# Mutating a minibinder against antitoxin HigA-1

The target is antitoxin HigA-1 from Rhodospirillaceae: MYKLNREPTHPGVILKEFFLEPNNISVLAFAAEAGLSRKHLSQIVNGHAGITPDTAVRIAAVIGNTAQFWMNGQTAYDLWHAEKRLAEGKPVRRNAFAIKRRDEAA

The starting minibinder is: SNESFNQLVIADFKDGDKEKNLLFIADPFGRWIEVDGKKSKLKDLPATLEIKSEDEFTLTAKLDGKTITLKYKNGEAEVTAQ

Folding the sequences together gives this model.
Amino acid sequence: MYKLNREPTHPGVILKEFFLEPNNISVLAFAAEAGLSRKHLSQIVNGHAGITPDTAVRIAAVIGNTAQFWMNGQTAYDLWHAEKRLAEGKPVRRNAFAIKRRDEAA
Amino acid sequence: SNESFNQLVIADFKDGDKEKNLLFIADPFGRWIEVDGKKSKLKDLPATLEIKSEDEFTLTAKLDGKTITLKYKNGEAEVTAQ
């Protein structure tokens, strides 16, 4: 996966801005349908909590899309932040072992 | 042809010397494209979406005087602007 230069939109913000708000669906109503607490869903849609696999399955079922959709968004967000922390912290040598593939004749 | 088409694509692309971000969403609630934070409904743009499968499609959309092309195949996205 290619490293993104800009912070991707948090998947909870995607849920809020592209699914709930355009369709006038409240956090309360959606949480009830998904079997999530209102507090937990509120933290997700405000970008304060991530979407776990269990939550992704519930959201996808209510929306009518796939859990993979939500996990892809979460993965992109988490990887961007992990790469940012790496760049700001103790350096890690890229290709430290200079590993090369060996072609093996059969 | 596209009643069950669901996709979330996040990709960086170059527009001249500028690096930009693209977000494409397709689902039962609607189809959206977002470029550098500017959100547009696909139906409100000069756009075409050619769907071969959930794993292969091409989006072409005209935004801000440029044509953005997203080619998606098997989890990989290629985005160009011209």

All structures and outcomes here come from computer prediction, and none is an experimental measurement.

## Candidate 1: A26N and K39P

Together, the binder mutations A26N and K39P are predicted to impair binding relative to the parent, the best design so far. Binder Ala26 only grazes target Phe69, while binder Lys39 lies against target Phe18 and hydrogen-bonds to the backbone of target Glu17. Proline cannot make that bond and fits poorly in a strand. However, the candidate has no reliable pose, and either mutation could be responsible.

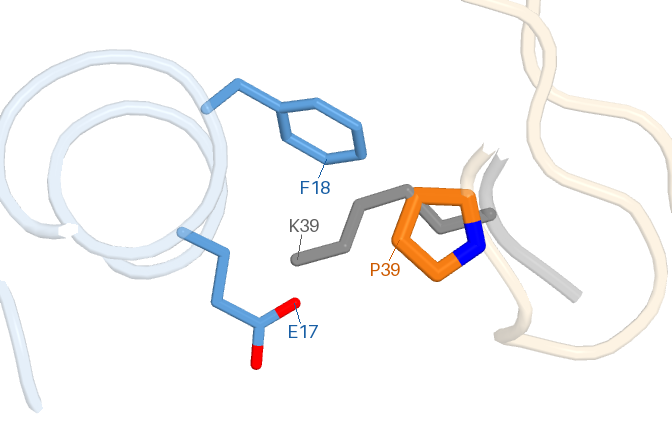
K39P near target Glu17 and Phe18, with the old side chain in gray, the new one in orange and the target's residues in blue. In every panel, a dashed line is a polar contact in that particular model; some don't hold up in repeat predictions, and the text doesn't count them.

## Candidate 2: D12N and F29E

D12N with F29E is also predicted to impair binding. In the parent, binder Asp12 hydrogen-bonds to the backbone of target Asn5, and binder Phe29 reaches from a loop to target Phe19, Asn23, Ile25 and Ile63. Glutamate would put a charge on that largely hydrophobic patch. This is a plausible cost, though the complex is too uncertain to inspect and D12N may contribute.

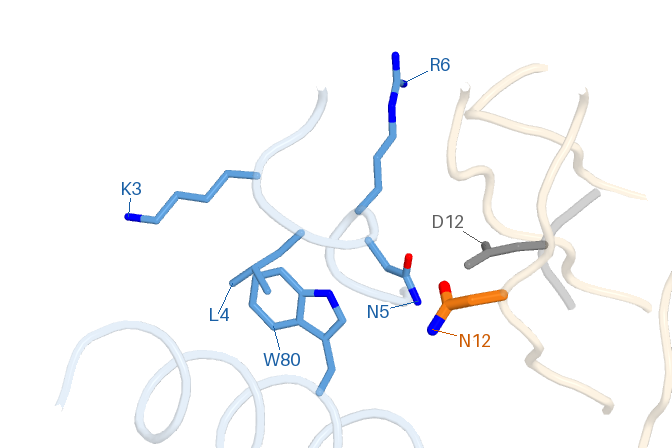
D12N with target Lys3, Leu4, Asn5, Arg6 and Trp80.

## Candidate 3: E19Y and K39F

The pairing of E19Y and K39F is predicted to impair binding. It replaces binder Glu19, which hydrogen-bonds to target Asn5, and binder Lys39, which bonds to the target Glu17 backbone. Trading flexible, charged side chains for rings may sacrifice both bonds, but no dependable pose emerges to show this.

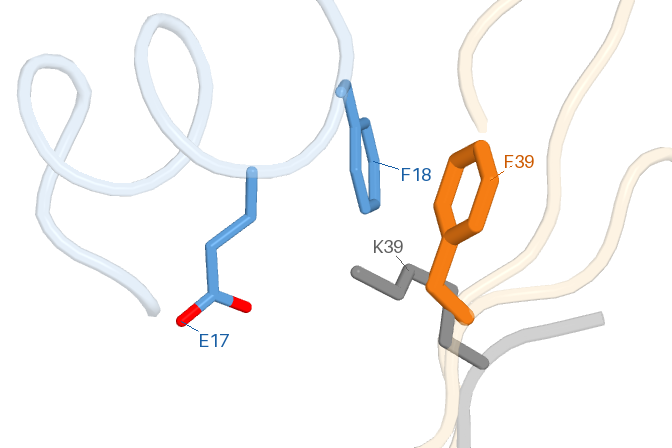
K39F beside target Glu17 and Phe18.

## Candidate 4: K39L

K39L alone is predicted to impair binding, and the binder's placement becomes uncertain. Leucine could in principle cover target Phe18, but it lacks lysine's reach and the amino group that bonds to the target Glu17 backbone. Hydrophobicity alone does not seem sufficient here.

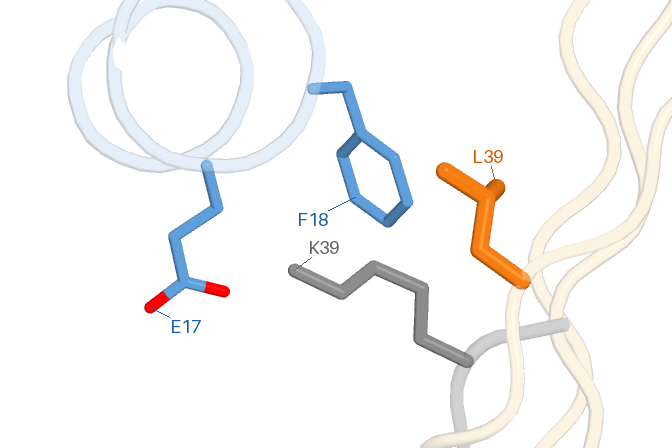
K39L next to target Glu17 and Phe18.

## Candidate 5: L23S

With L23S, the prediction is impaired binding. Binder Leu23 extends from the second strand onto Ile14 and Phe18, both in a target helix. No trustworthy pose is available for serine, but such a small, polar side chain would probably leave this hydrophobic surface uncovered.

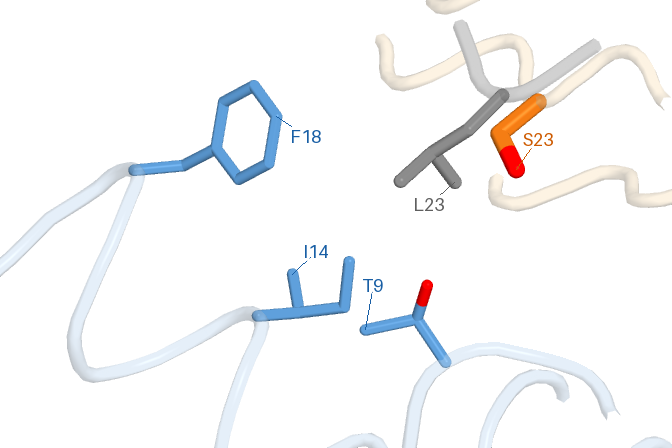
L23S with target Thr9, Ile14 and Phe18.

## Candidate 6: N2D

N2D is predicted to leave binding essentially unchanged. Neither asparagine nor aspartate at this loop position near the binder's N-terminus keeps a contact with the target, so the added charge has no obvious partner. Binder Ala11 picks up a contact with target Tyr2, to no evident benefit. The starting design remains the parent.

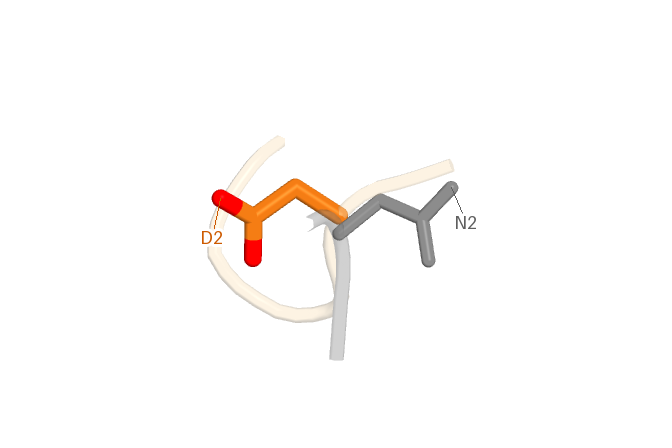
N2D, with no target residue close enough to be drawn.

## Candidate 7: N21Q and A47I

N21Q plus A47I is predicted to improve binding greatly. Binder Asn21 hardly reaches target Arg6, whereas glutamine, one methylene longer, rests against it and hydrogen-bonds to its backbone. The binder Glu19 backbone also gains a hydrogen bond to target Arg6, and binder Asp27 gains one to target Asn65.

Binder position 47 has no persistent target contact before or after. The longer reach at 21 is therefore the more visible explanation, although an indirect effect of Ile47 cannot be excluded. Both mutations pass into the new parent.

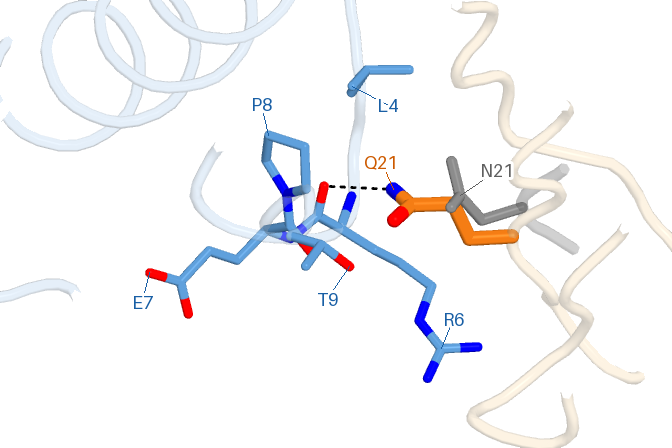
N21Q along target Leu4, Arg6, Glu7, Pro8 and Thr9.

## Candidate 8: Q7L and L23K

Combining Q7L and L23K is predicted to impair binding severely. Binder Gln7 has only a glancing contact with target Phe69, while L23K introduces a charge where leucine covers target Ile14 and Phe18. The serine result makes position 23 the likelier cause, but this candidate gives no reliable pose and does not separate the mutations.

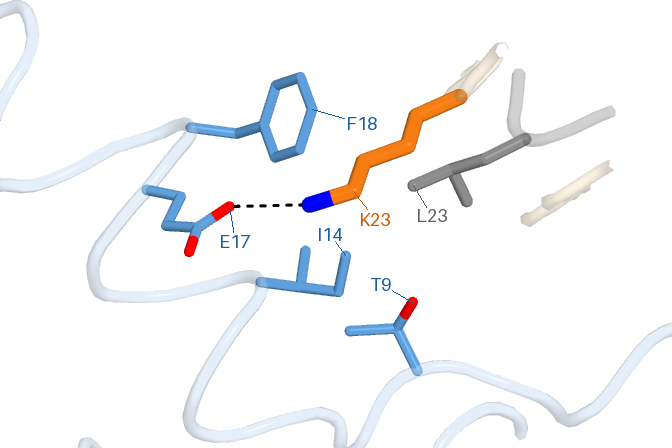
L23K near target Thr9, Ile14, Glu17 and Phe18.

## Candidate 9: V9I and K20D

V9I and K20D together are predicted to impair binding sharply. Binder position 9 makes no lasting target contact either way. Binder Lys20 only brushes target Arg6, and the aspartate replacing it forms a salt bridge there. Meanwhile, target Arg6 loses its salt bridge with binder Asp36 and its hydrogen bond with the binder Glu19 backbone. The new acid may draw the arginine away from a better arrangement, though V9I could also matter.

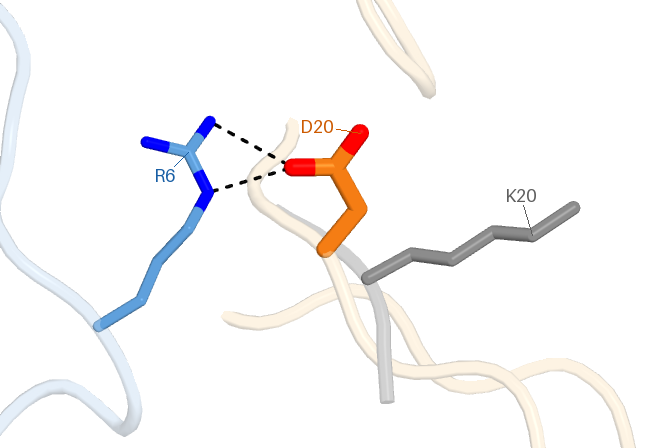
K20D and target Arg6.

## Candidate 10: K39M

For K39M, the prediction is strongly impaired binding, with no well-defined pose. Methionine is flexible and unbranched like lysine, so it might still lie against target Phe18, but it cannot donate a hydrogen bond to the target Glu17 backbone. Together with the leucine result, this suggests that lysine's charged tip matters.

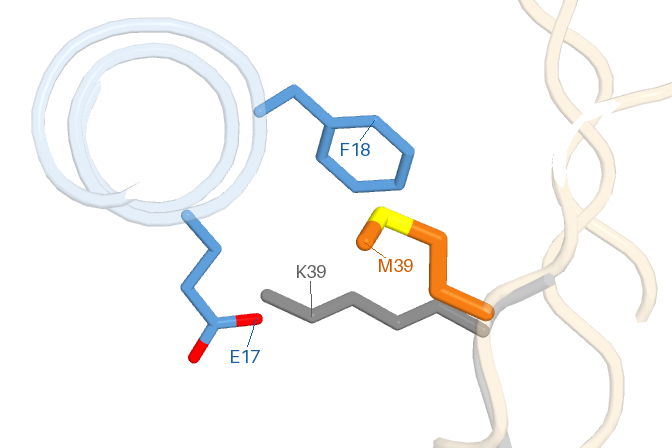
K39M alongside target Glu17 and Phe18.

## Candidate 11: F29M

F29M is predicted to improve binding. Binder Phe29 has broader contacts in the starting design, but in the current parent it packs only against target Ile63. Methionine keeps that contact and also reaches target Phe19 and Asn23. A flexible, nonpolar chain seems to follow this surface better than a rigid ring, without the charge that glutamate brings. The parent now carries N21Q, F29M and A47I.

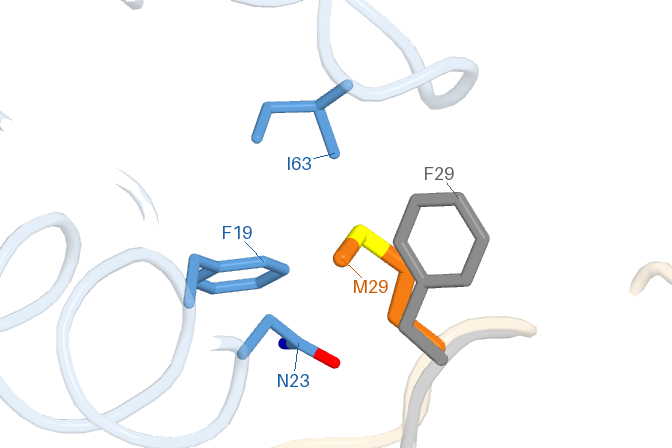
F29M among target Phe19, Asn23 and Ile63.

## Candidate 12: L23Q and E34D

The L23Q and E34D candidate is predicted to impair binding substantially. Binder Gln23 hydrogen-bonds to target Thr9 but gives up leucine's contacts with target Ile14 and Phe18. Binder Asp34 still touches target Phe18 and, unlike the longer glutamate, no longer sits close to the negative charge of target Glu17. That looks helpful in itself, so the lost hydrophobic packing at 23 is the more probable cost.

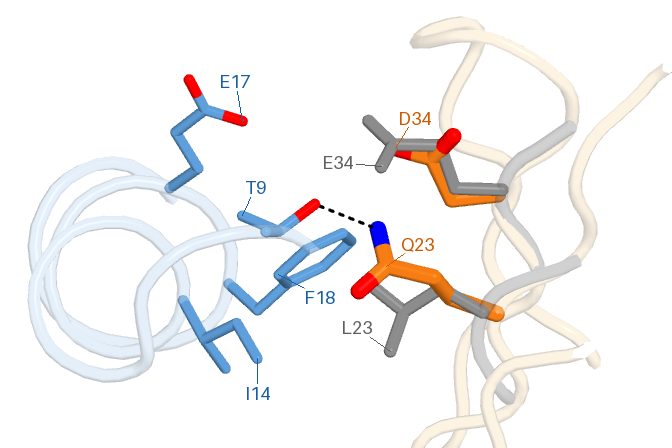
L23Q and E34D with target Thr9, Ile14, Glu17 and Phe18.

## Candidate 13: L23I and W32F

Although both are conservative, L23I and W32F are predicted to impair binding heavily. Binder Ile23 touches target Thr9 instead of Ile14 and Phe18, perhaps because branching next to the backbone changes its reach. Binder Phe32 keeps target Phe18 but loses target Pro22, which the larger tryptophan covers.

Elsewhere, binder Gln21 gains a hydrogen bond to the target Glu7 backbone, and binder Lys39 exchanges its bond to the target Glu17 backbone for packing and a salt bridge with that residue. These apparently do not offset the lost packing, and the two mutations' shares are unknown.

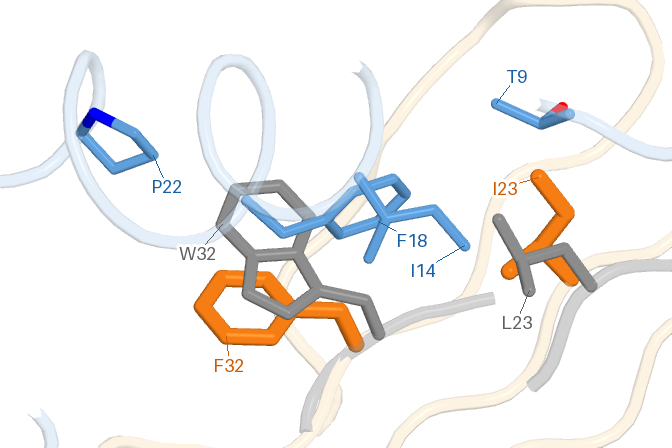
L23I and W32F with target Thr9, Ile14, Phe18 and Pro22.

## Candidate 14: I10L

On its own, I10L is predicted to impair binding markedly. Binder Ile10, on the first strand, contacts both Leu4 and Pro8 in the target's N-terminal loop, while leucine keeps only Pro8. Binder Leu8 also loses touch with target Ile14. Since the two side chains are isomers, the difference probably lies in shape, with isoleucine's branching giving a better fit and possibly a steadier strand.

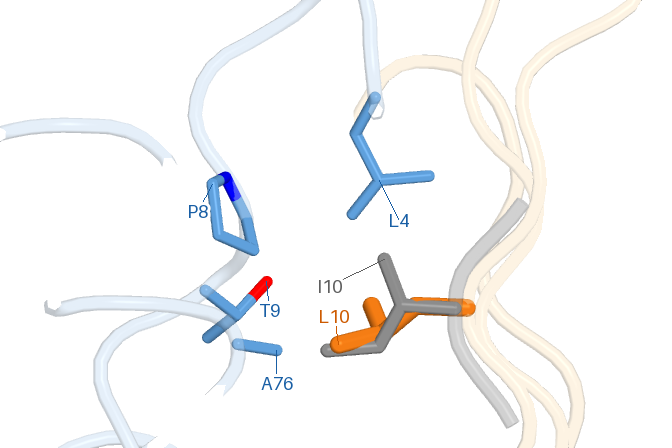
I10L near target Leu4, Pro8, Thr9 and Ala76.

## Candidate 15: K39R

K39R is predicted to impair binding despite keeping the charge. Binder Arg39 still lies on target Phe18, but forms a salt bridge with target Glu17 in place of the backbone hydrogen bond. Binder Glu34 is no longer close to that like charge, yet it also loses target Phe18, and binder Leu23 loses target Ile14. The bulkier tip may disturb nearby packing, which suggests that lysine's geometry counts along with its charge.

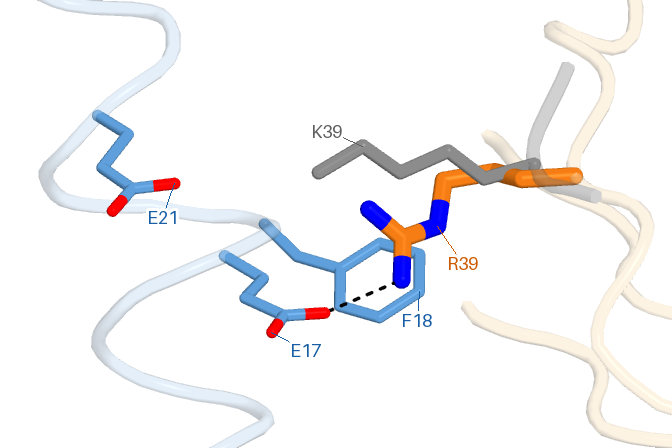
K39R with target Glu17, Phe18 and Glu21.

## Candidate 16: N6D and L23D

N6D with L23D is predicted to impair binding by a wide margin. Binder Asn6 scarcely meets target Asn65, whereas aspartate packs against it and hydrogen-bonds to target Thr66. Binder Asp23, like glutamine before it, bonds to target Thr9 and leaves target Ile14 and Phe18. Any benefit at position 6 is probably outweighed by replacing that hydrophobic contact with a charge.

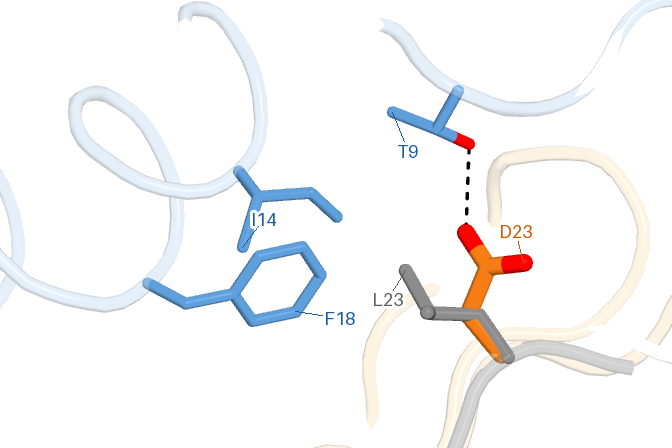
L23D beside target Thr9, Ile14 and Phe18.

## Candidate 17: A11R

A11R makes no appreciable difference to predicted binding and is not kept. Alanine and arginine alike only skim target Leu4. Side chains alternate faces along a strand, so binder position 11 probably points away from the surface that binder Ile10 engages, leaving room for a large residue.

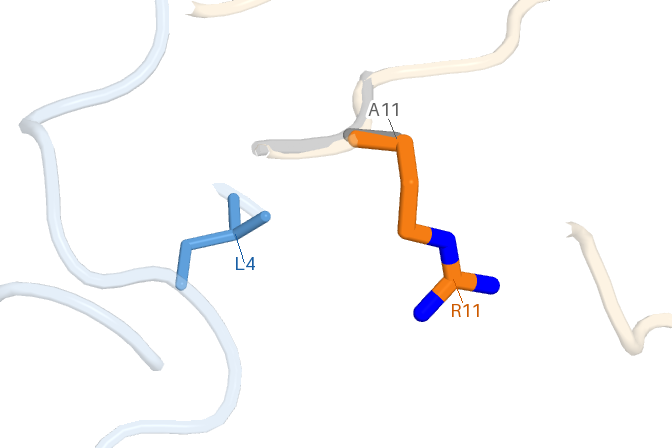
A11R and target Leu4.

## Candidate 18: K39P

K39P, this time alone and on the current parent, is predicted to impair binding drastically. Binder Pro39 touches target Thr9, Ile14 and Glu17, but loses lysine's hydrogen bond and its contact with target Phe18. Binder Asn6 and Leu8 gain contacts with target Thr66 and Gly73, respectively. In exchange, binder Met29 loses target Asn23 and Ile63, and binder Trp32 loses target Pro22. Changes this widespread suggest that the binder has shifted into a less favorable position.

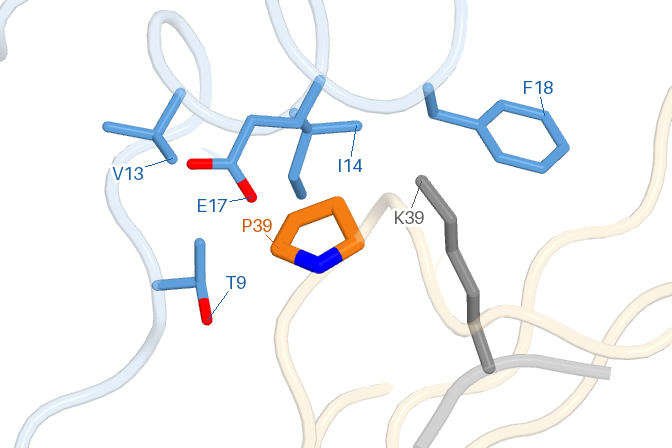
K39P, with the old binder laid onto the new pose, near target Thr9, Val13, Ile14, Glu17 and Phe18.

## Candidate 19: D27S and E34D

Together, D27S and E34D are predicted to improve binding greatly. Binder Ser27 keeps aspartate's contact with target Phe19 but loses its hydrogen bond to target Asn65. Binder Pro28 now settles against target Gly64 and Asn65, and binder Asn6 also packs against target Asn65. A smaller, neutral residue at 27 may let the neighboring loop come closer.

Binder Asp34 again keeps target Phe18 while avoiding the like charge of target Glu17. Neither mutation is tested alone, so the credit is shared, but the result supports L23Q as the main problem in candidate 12. Both mutations are kept.

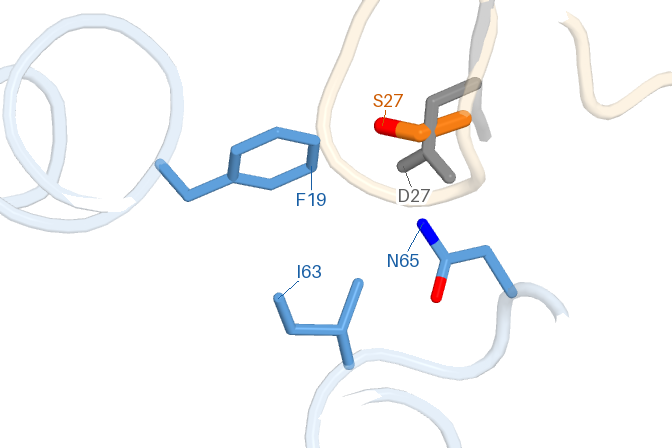
D27S with target Phe19, Ile63 and Asn65.

## The best design and what HigA-1 favors

Candidate 19 is the best design overall. It carries N21Q, D27S, F29M, E34D and A47I, has a confidently modelled interface, and is predicted to bind far better than the starting design.

Its sequence is: SNESFNQLVIADFKDGDKEKQLLFIASPMGRWIDVDGKKSKLKDLPITLEIKSEDEFTLTAKLDGKTITLKYKNGEAEVTAQ

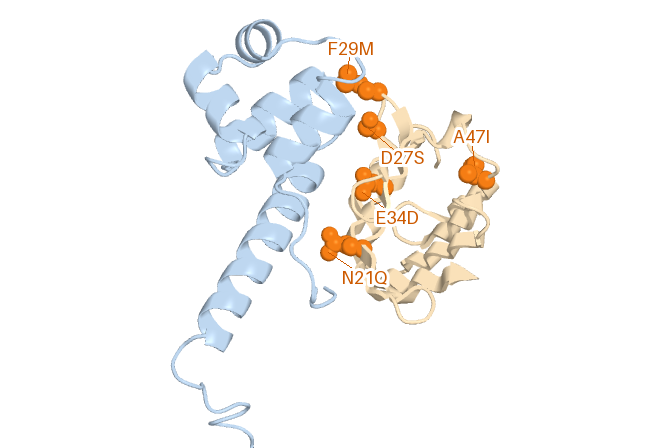
The whole final complex, with the target in pale blue, the binder in pale orange and the side chains that differ from the start as orange spheres.

The predictions favor a closely fitted hydrophobic center, with binder Leu8, Leu23 and Ile25 covering target Ile14, Phe18, Phe19 and Phe69. Every candidate that replaces binder Leu23 fares worse, though only serine is tried alone. Around this center, they favor isoleucine at binder position 10 for target Leu4 and Pro8, and flexible methionine at 29 for target Phe19, Asn23 and Ile63. Binder Trp32 spans target Phe18 and Pro22, and its large ring looks worth keeping.

At the target's N-terminal loop, the favored design arranges polar groups around Arg6. Binder Asp12 and Gln21 bond to the target's backbone, binder Glu19 bonds through its own backbone, and binder Asp36 supplies a salt bridge. At the other edges, the predictions favor small, neutral Ser27 together with the shorter acid Asp34. They also prefer lysine at binder position 39 to every replacement tried, although in the final complex it keeps only its packing on target Phe18, so its hydrogen bond may not be the whole explanation.

Binder positions 2 and 11 tolerate the charges tried. The things to avoid, on these predictions, are polar residues over the hydrophobic center, similar-looking swaps that alter a close fit, and new salt bridges or hydrogen bonds that displace existing contacts.